# Tuning a nanobody against a LAGLIDADG homing endonuclease

The target was a protein annotated as a LAGLIDADG homing endonuclease from Araneoidea, possibly a single domain of it.

Target sequence: MNEKEKRGLAELLGEMSVQDLIEIANLTTNHLAKYDVGVRSNVVINDIIENASTSSEILHRQKVLKDVLYKYLKKNGVAVKAKGRRQDYIRSCLTLWGTTDHLKIDNDENTRQTRSGRIHI

The binder was a 119-residue nanobody, numbered here sequentially rather than by an antibody scheme.

Starting sequence: ELQLVESGGGLVQAGGSLTVSCAASGFTFFGSAVGWSRQAPGKERELVAAILFDFTAEYADTVKGRFTISRDNAKNTLYLQMNSLKPEDTAMYYCAKIRSVVSGRADYWGQGTQVTVSG

Here is the predicted structure of the unmutated complex.
Amino acid sequence: MNEKEKRGLAELLGEMSVQDLIEIANLTTNHLAKYDVGVRSNVVINDIIENASTSSEILHRQKVLKDVLYKYLKKNGVAVKAKGRRQDYIRSCLTLWGTTDHLKIDNDENTRQTRSGRIHI
Amino acid sequence: ELQLVESGGGLVQAGGSLTVSCAASGFTFFGSAVGWSRQAPGKERELVAAILFDFTAEYADTVKGRFTISRDNAKNTLYLQMNSLKPEDTAMYYCAKIRSVVSGRADYWGQGTQVTVSG
């Protein structure tokens, strides 16, 4: 993740309950840690950020609700409709952070097979 | 490639102070969780201090108030200032790229620098 993604994602996740953050961290880290009652949100957010491959992976988690995305976008001066689709809010966050939706990309190199050297999107 | 090179270890008297340093290459500390772990003979490695993505510092209870972690992003260097040293602080000190602060798991750590506190 780039620096803009990390900062933006951390701000967005900071609006969520620690219980929802723990669920995301468990999925993202494959249950690497056990989170005790009273754990601080920034510690859980750190584990999410350090283990996520992309910010889009996190935005697509079930617990990242439409109202969290909308509130974040409004707070950051992005024009969004109050009755918009969740997928449009996710795209707006990614655009704000200068990245794209990488939900299922297996990367690492020019993964494509074409001779043009272009990767699949 | 990731390289973490610790330095500044040595022998110090109880109640004394020492600073250990870690030079990193192959990644930037900025925006990464980084920290210090230690391993005493016959004991498991333990995370003693970390700087999180938001620049807050976390400390093990055994060193809180005595140790201070800091970093210089321009030099890509991590520091651990150790004050009021006790014989129990004798260990090999490892710089680490932290995967999880809660579990203490690291993605990578260096060769270590020995700190020996004599009473």

The site centred on the target's helical stretch from Asn42 to Asn51, with loop residues Leu32, Ala33, Tyr35 and Arg40 and helical Glu3 and Lys6 nearby. Each mutant was made from the running best, initially the starting nanobody, and compared with it. All structures and outcomes here were computed, not measured.

## 1. Arg99Trp

In the binder's CDR3 loop, Arg99 lay against target Leu32 and hydrogen-bonded to Asn51 through both side chain and backbone. The predicted binding outcome for Arg99Trp, compared with the running best, was a loss. The mutant could not be placed reliably. Tryptophan may have been a poor substitute for arginine's flexible, polar reach.

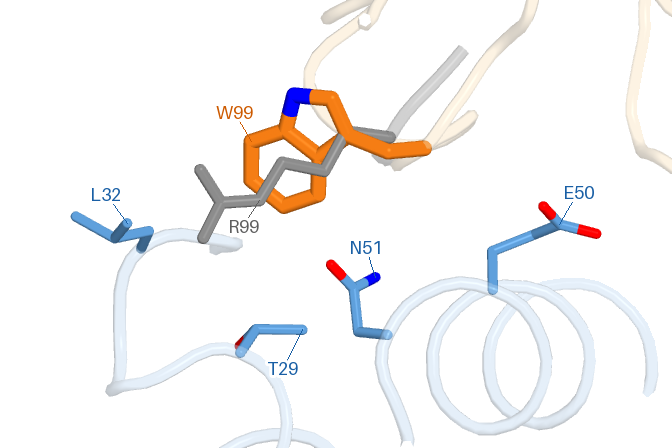
Arg99Trp near target Leu32, Glu50 and Asn51, with the old side chain gray, the new one orange and target residues blue. Only one of the repeated predictions is pictured each time, with dashes for its possible hydrogen bonds; the text goes by what most predictions agree on, which may be fewer bonds.

## 2. Leu52Gln

Leu52, in CDR2, rested on target Val43 and Asn46. In this binder, Leu52Gln sharply reduced predicted binding. No trustworthy pose emerged, but a polar amide probably suited the greasy Val43 surface less well than leucine did.

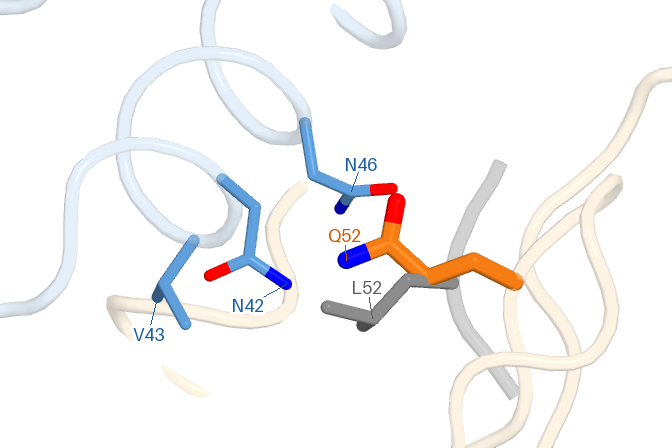
Leu52Gln laid onto the earlier pose, beside target Asn42, Val43 and Asn46.

## 3. Ala33Ser

The binder's Ala33, in CDR1, touched target Glu50 and made a backbone hydrogen bond to it. For the Ala33Ser mutant, computed affinity improved, making it the running best. Serine kept those contacts and added hydrogen bonds to target Asn46 and Glu50, although binder Phe53 lost touch with target Ile45. The hydroxyl likely helped by engaging polar neighbours while adding little bulk.

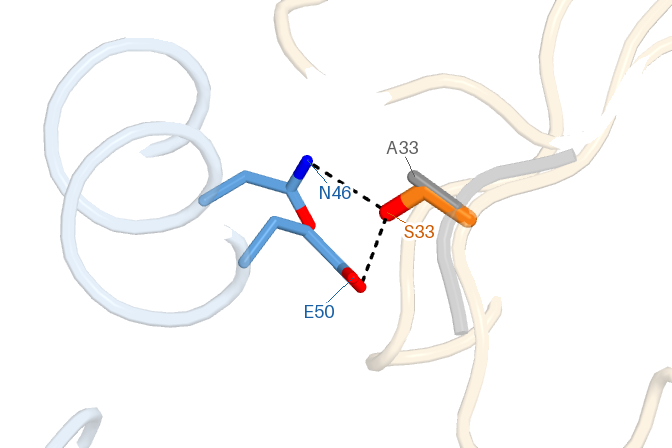
Ala33Ser with target Asn46 and Glu50.

## 4. Thr56Ser

Thr56, in CDR2, only grazed target Asn42. Judged against the running best, the Thr56Ser mutant's modelled hold was neither firmer nor looser, so threonine stayed. Serine made the same glancing contact, suggesting that threonine's methyl group contributed little.

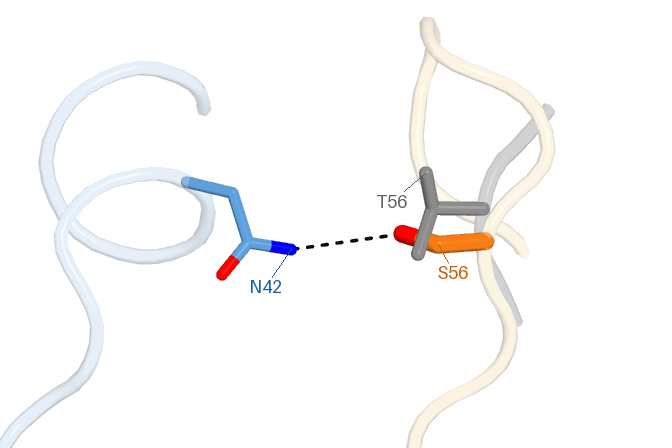
Thr56Ser beside target Asn42.

## 5. Leu52Ser

This mutation shortened the binder leucine that sat against target Val43 and Asn46. With Leu52Ser, predicted affinity fell far below that of the running best. As with glutamine, there was no dependable pose. Both a long and a short polar replacement had fared badly, pointing to a need for hydrophobic contact.

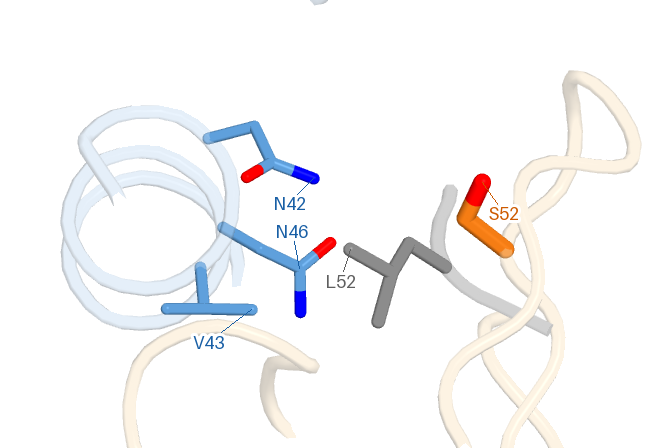
Leu52Ser laid onto the earlier pose, with target Asn42, Val43 and Asn46.

## 6. Ser33Leu

The binder's Ser33 hydrogen-bonded to target Asn46 and Glu50. The computed outcome for Ser33Leu, relative to the running best, was a large loss. The mutant's placement was uncertain. Leucine removed the hydroxyl and probably crowded the helix, since the smaller alanine had been tolerated without one.

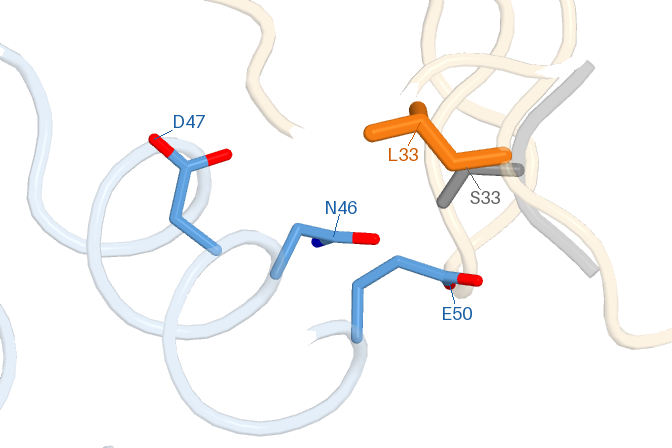
Ser33Leu near target Asn46, Asp47 and Glu50.

## 7. Val102Ala

Val102, in CDR3, contacted Ala33 and Tyr35 in the target's loop. Val102Ala boosted predicted binding and joined the running best. Alanine retained only the Tyr35 contact, while binder Leu52 gained one with target Asn42. A smaller side chain may have let the nanobody settle differently, though the contacts offered no clear explanation.

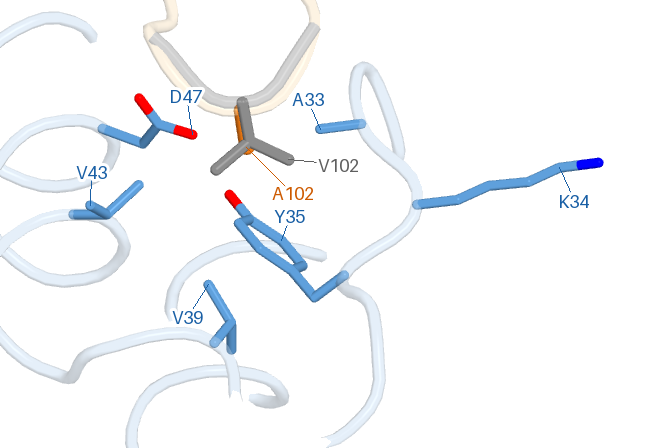
Val102Ala among target Ala33, Tyr35, Val43 and Asp47.

## 8. Ser100Arg

Ser100, in CDR3, touched target Leu32 and hydrogen-bonded to Asp47. For the Ser100Arg mutant, modelled affinity declined steeply. Arginine lay against target Thr29, Leu32 and Ala33, with no hydrogen bond or salt bridge to Asp47. Binder Ser33 lost its backbone bond to target Glu50, and binder Ser103 came away from the target's loop. The long side chain apparently disturbed a close polar fit.

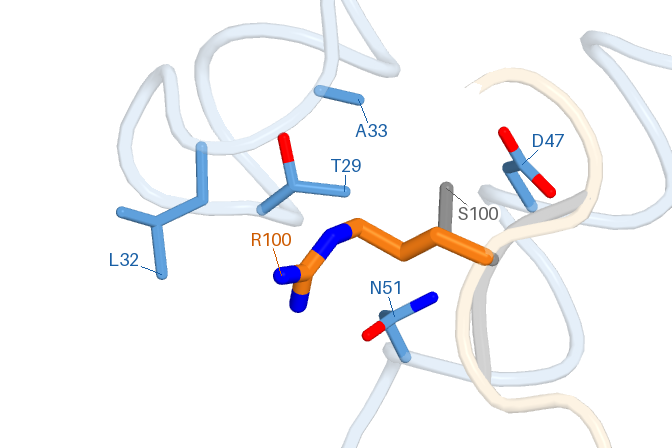
Ser100Arg with target Thr29, Leu32, Ala33 and Asp47.

## 9. Ser33Arg

Arginine next replaced the binder serine bonded to target Asn46 and Glu50. Against the running best, the Ser33Arg mutant's predicted hold was far looser, and its pose was unresolved. A positive charge might seem a natural partner for Glu50, but together with leucine, this result suggested that space was the constraint.

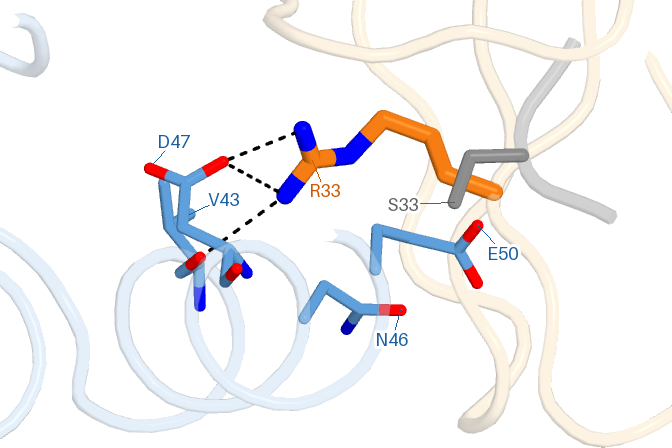
Ser33Arg near target Val43, Asn46, Asp47 and Glu50.

## 10. Phe53Leu

Phe53, in CDR2, contacted target Lys6, Ala10, Asn46 and Ile49, with a backbone hydrogen bond to Asn46. With Phe53Leu, computed affinity increased, and this mutant became the running best. Leucine kept the Asn46 and Ile49 interactions, left Lys6 and Ala10, and reached target Glu50. Elsewhere, binder Glu58 lost a hydrogen bond to target Asn42. The smaller hydrophobic side chain may have fitted the central helix better than a flat ring.

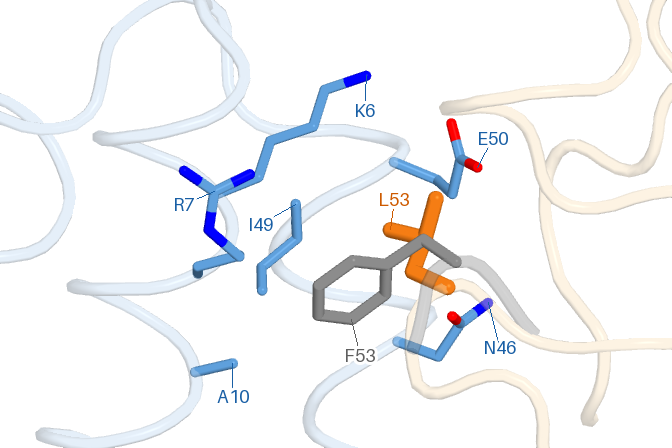
Phe53Leu among target Lys6, Ala10, Asn46, Ile49 and Glu50.

## 11. Ile98Leu

Ile98, in CDR3, just brushed target Glu50. The predicted outcome for Ile98Leu was a wash, leaving the running best unchanged. Leucine was equally peripheral, which probably explained the indifference. Binder Phe30 lost contact with target Glu3 at no evident cost.

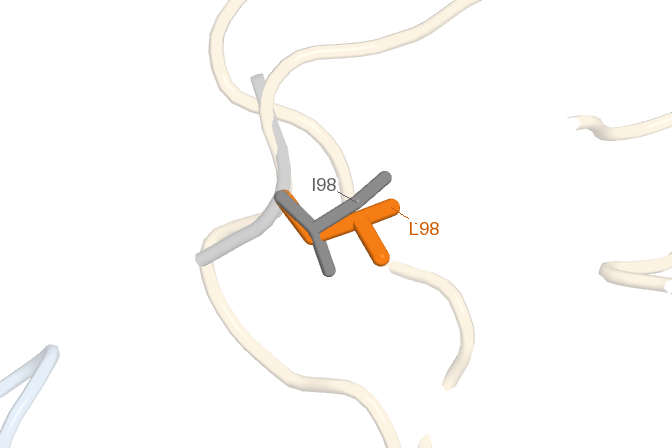
Ile98Leu, with no target residue close enough to be drawn.

## 12. Ser103Tyr

Ser103, in CDR3, nestled against target Leu32 and Ala33. Ser103Tyr greatly reduced modelled binding. Tyrosine touched the same residues, but binder Ser100 and Arg105 both lost contact with Leu32. The ring may have pushed its neighbours off the target's loop.

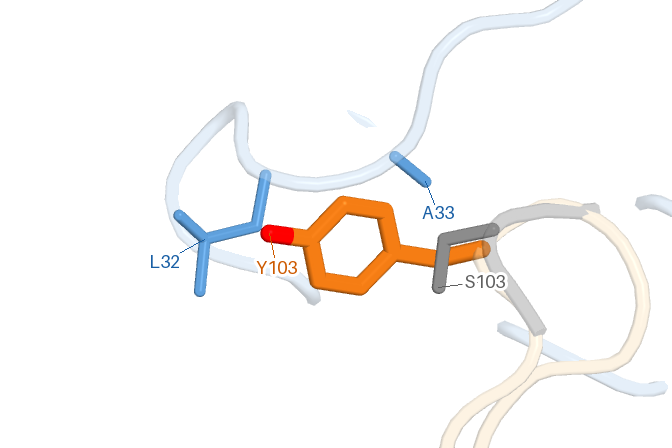
Ser103Tyr beside target Leu32 and Ala33.

## 13. Asp54Thr

Asp54, in CDR2, scarcely reached target Asn42. For the Asp54Thr mutant, predicted affinity held steady, and aspartate stayed. Threonine skimmed target Ala10 instead. Binder Glu58 gained contacts with target Arg40 and Asn42, while binder Leu52 and Ser103 parted from target Val43 and Leu32, respectively. These shifts may have cancelled out.

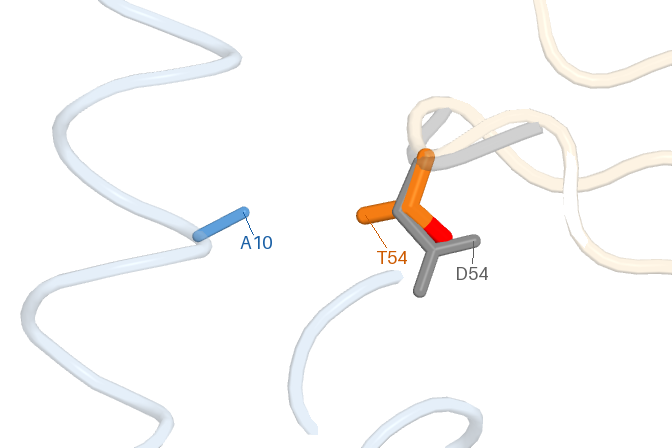
Asp54Thr near target Ala10, with the old binder laid onto the new pose.

## 14. Ser100Thr

This mutation added a methyl group to the binder serine that touched target Leu32 and bonded to Asp47. The Ser100Thr mutant's computed hold was about as firm as that of the running best, so serine remained. Threonine leaned on Asp47 and hydrogen-bonded to target Asn51, while binder Phe30 and Ser103 lost their contacts. A small hydroxyl side chain seemed adequate with either polar partner.

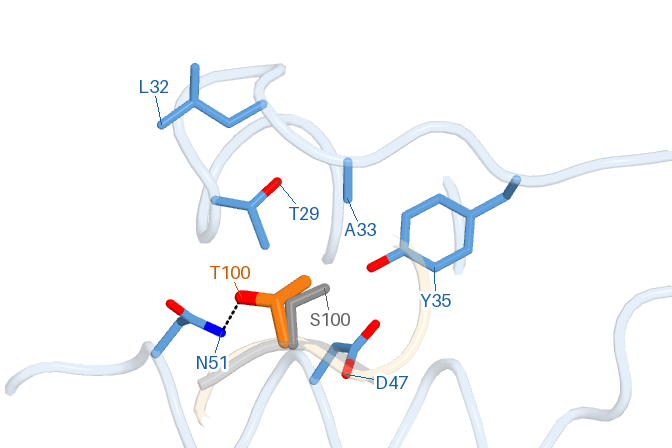
Ser100Thr with target Leu32, Asp47 and Asn51.

## 15. Val101Leu

Val101, in CDR3, sat on target Val43 and made a backbone hydrogen bond to Asp47. With Val101Leu, predicted affinity dropped far below that of the running best. Leucine kept both interactions and reached target Asn46, but binder Leu52 lost Val43 and binder Ser100 lost target Leu32. Crowding was plausible, although similar losses had been harmless in other mutants, so the contacts did not fully explain the drop.

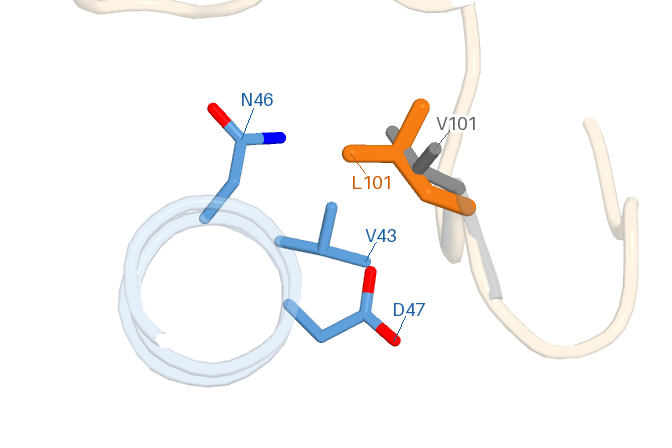
Val101Leu beside target Val43, Asn46 and Asp47.

## 16. Ser100Arg

Arginine was tried again, now alongside Leu53, in place of the serine contacting target Leu32 and Asp47. The modelled outcome for Ser100Arg was a loss. Arginine touched target Thr29, Leu32, Ala33 and Asp47 without hydrogen bonding, and binder Phe30 and Ser103 lost their contacts. Those had also vanished with threonine, so bulk or the missing hydrogen bond was the likelier cause.

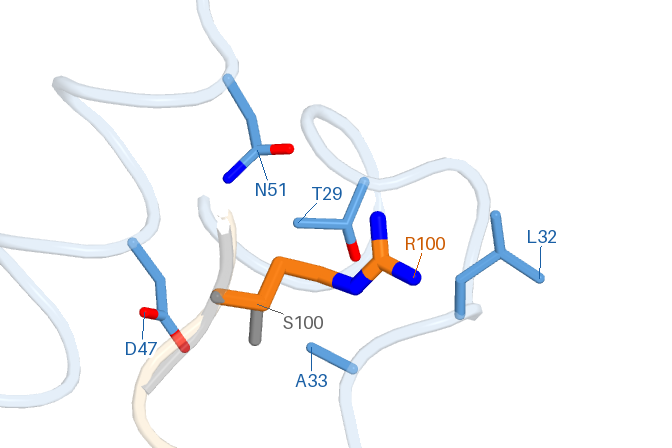
Ser100Arg among target Thr29, Leu32, Ala33 and Asp47.

## 17. Ser103Trp

The binder's Ser103 still lay against target Leu32 and Ala33. Ser103Trp cut predicted binding severely. Like tyrosine, tryptophan preserved those contacts while binder Ser100 and Arg105 lost theirs with Leu32, reinforcing the inference that a large ring displaced its neighbours.

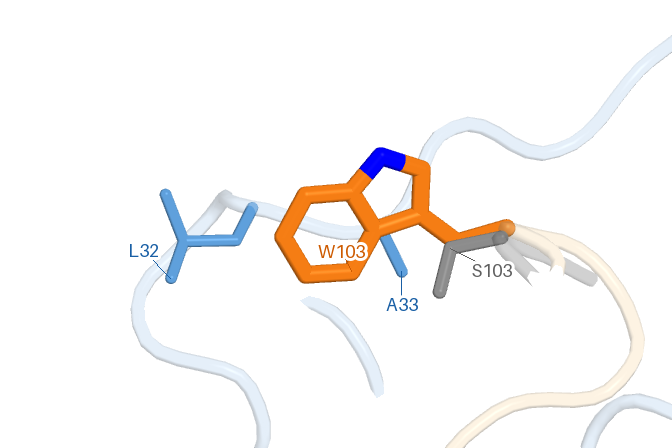
Ser103Trp with target Leu32 and Ala33.

## The final design and its lessons

The best design carried Ala33Ser + Phe53Leu + Val102Ala. It was predicted to bind far better than the starting nanobody, with a confidently modelled interface.

Final sequence: ELQLVESGGGLVQAGGSLTVSCAASGFTFFGSSVGWSRQAPGKERELVAAILLDFTAEYADTVKGRFTISRDNAKNTLYLQMNSLKPEDTAMYYCAKIRSVASGRADYWGQGTQVTVSG

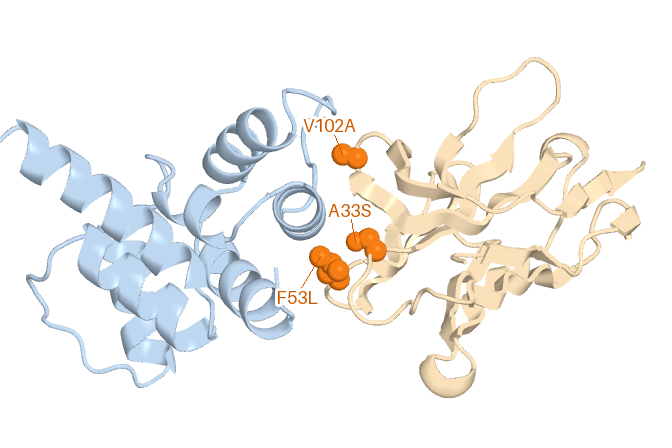
The final complex, with the target pale blue, the binder pale orange and the side chains changed by Ala33Ser + Phe53Leu + Val102Ala as orange spheres.

Along the target's central helix, the predictions favored modest hydrophobic side chains: binder Leu52 and Val101 against target Val43, and binder Leu53 against target Asn46, Ile49 and Glu50. Small hydroxyl side chains suited the helix's polar residues, with serine at binder position 33 bonding to Asn46 and Glu50, and serine or threonine at 100 bonding to Asp47 or Asn51. Binder Arg99 also engaged Asn51, while binder Glu58, never mutated, formed a salt bridge with target Arg40.

Against the target's loop from Leu32 to Tyr35, the predictions favored small residues: alanine at binder position 102 and serine at 103. Positions 54, 56 and 98 tolerated the modest changes tried. The changes to avoid, by these predictions, were polar residues at 52, long side chains at 33 or 100, leucine at 101, and large aromatic rings at 99 or 103.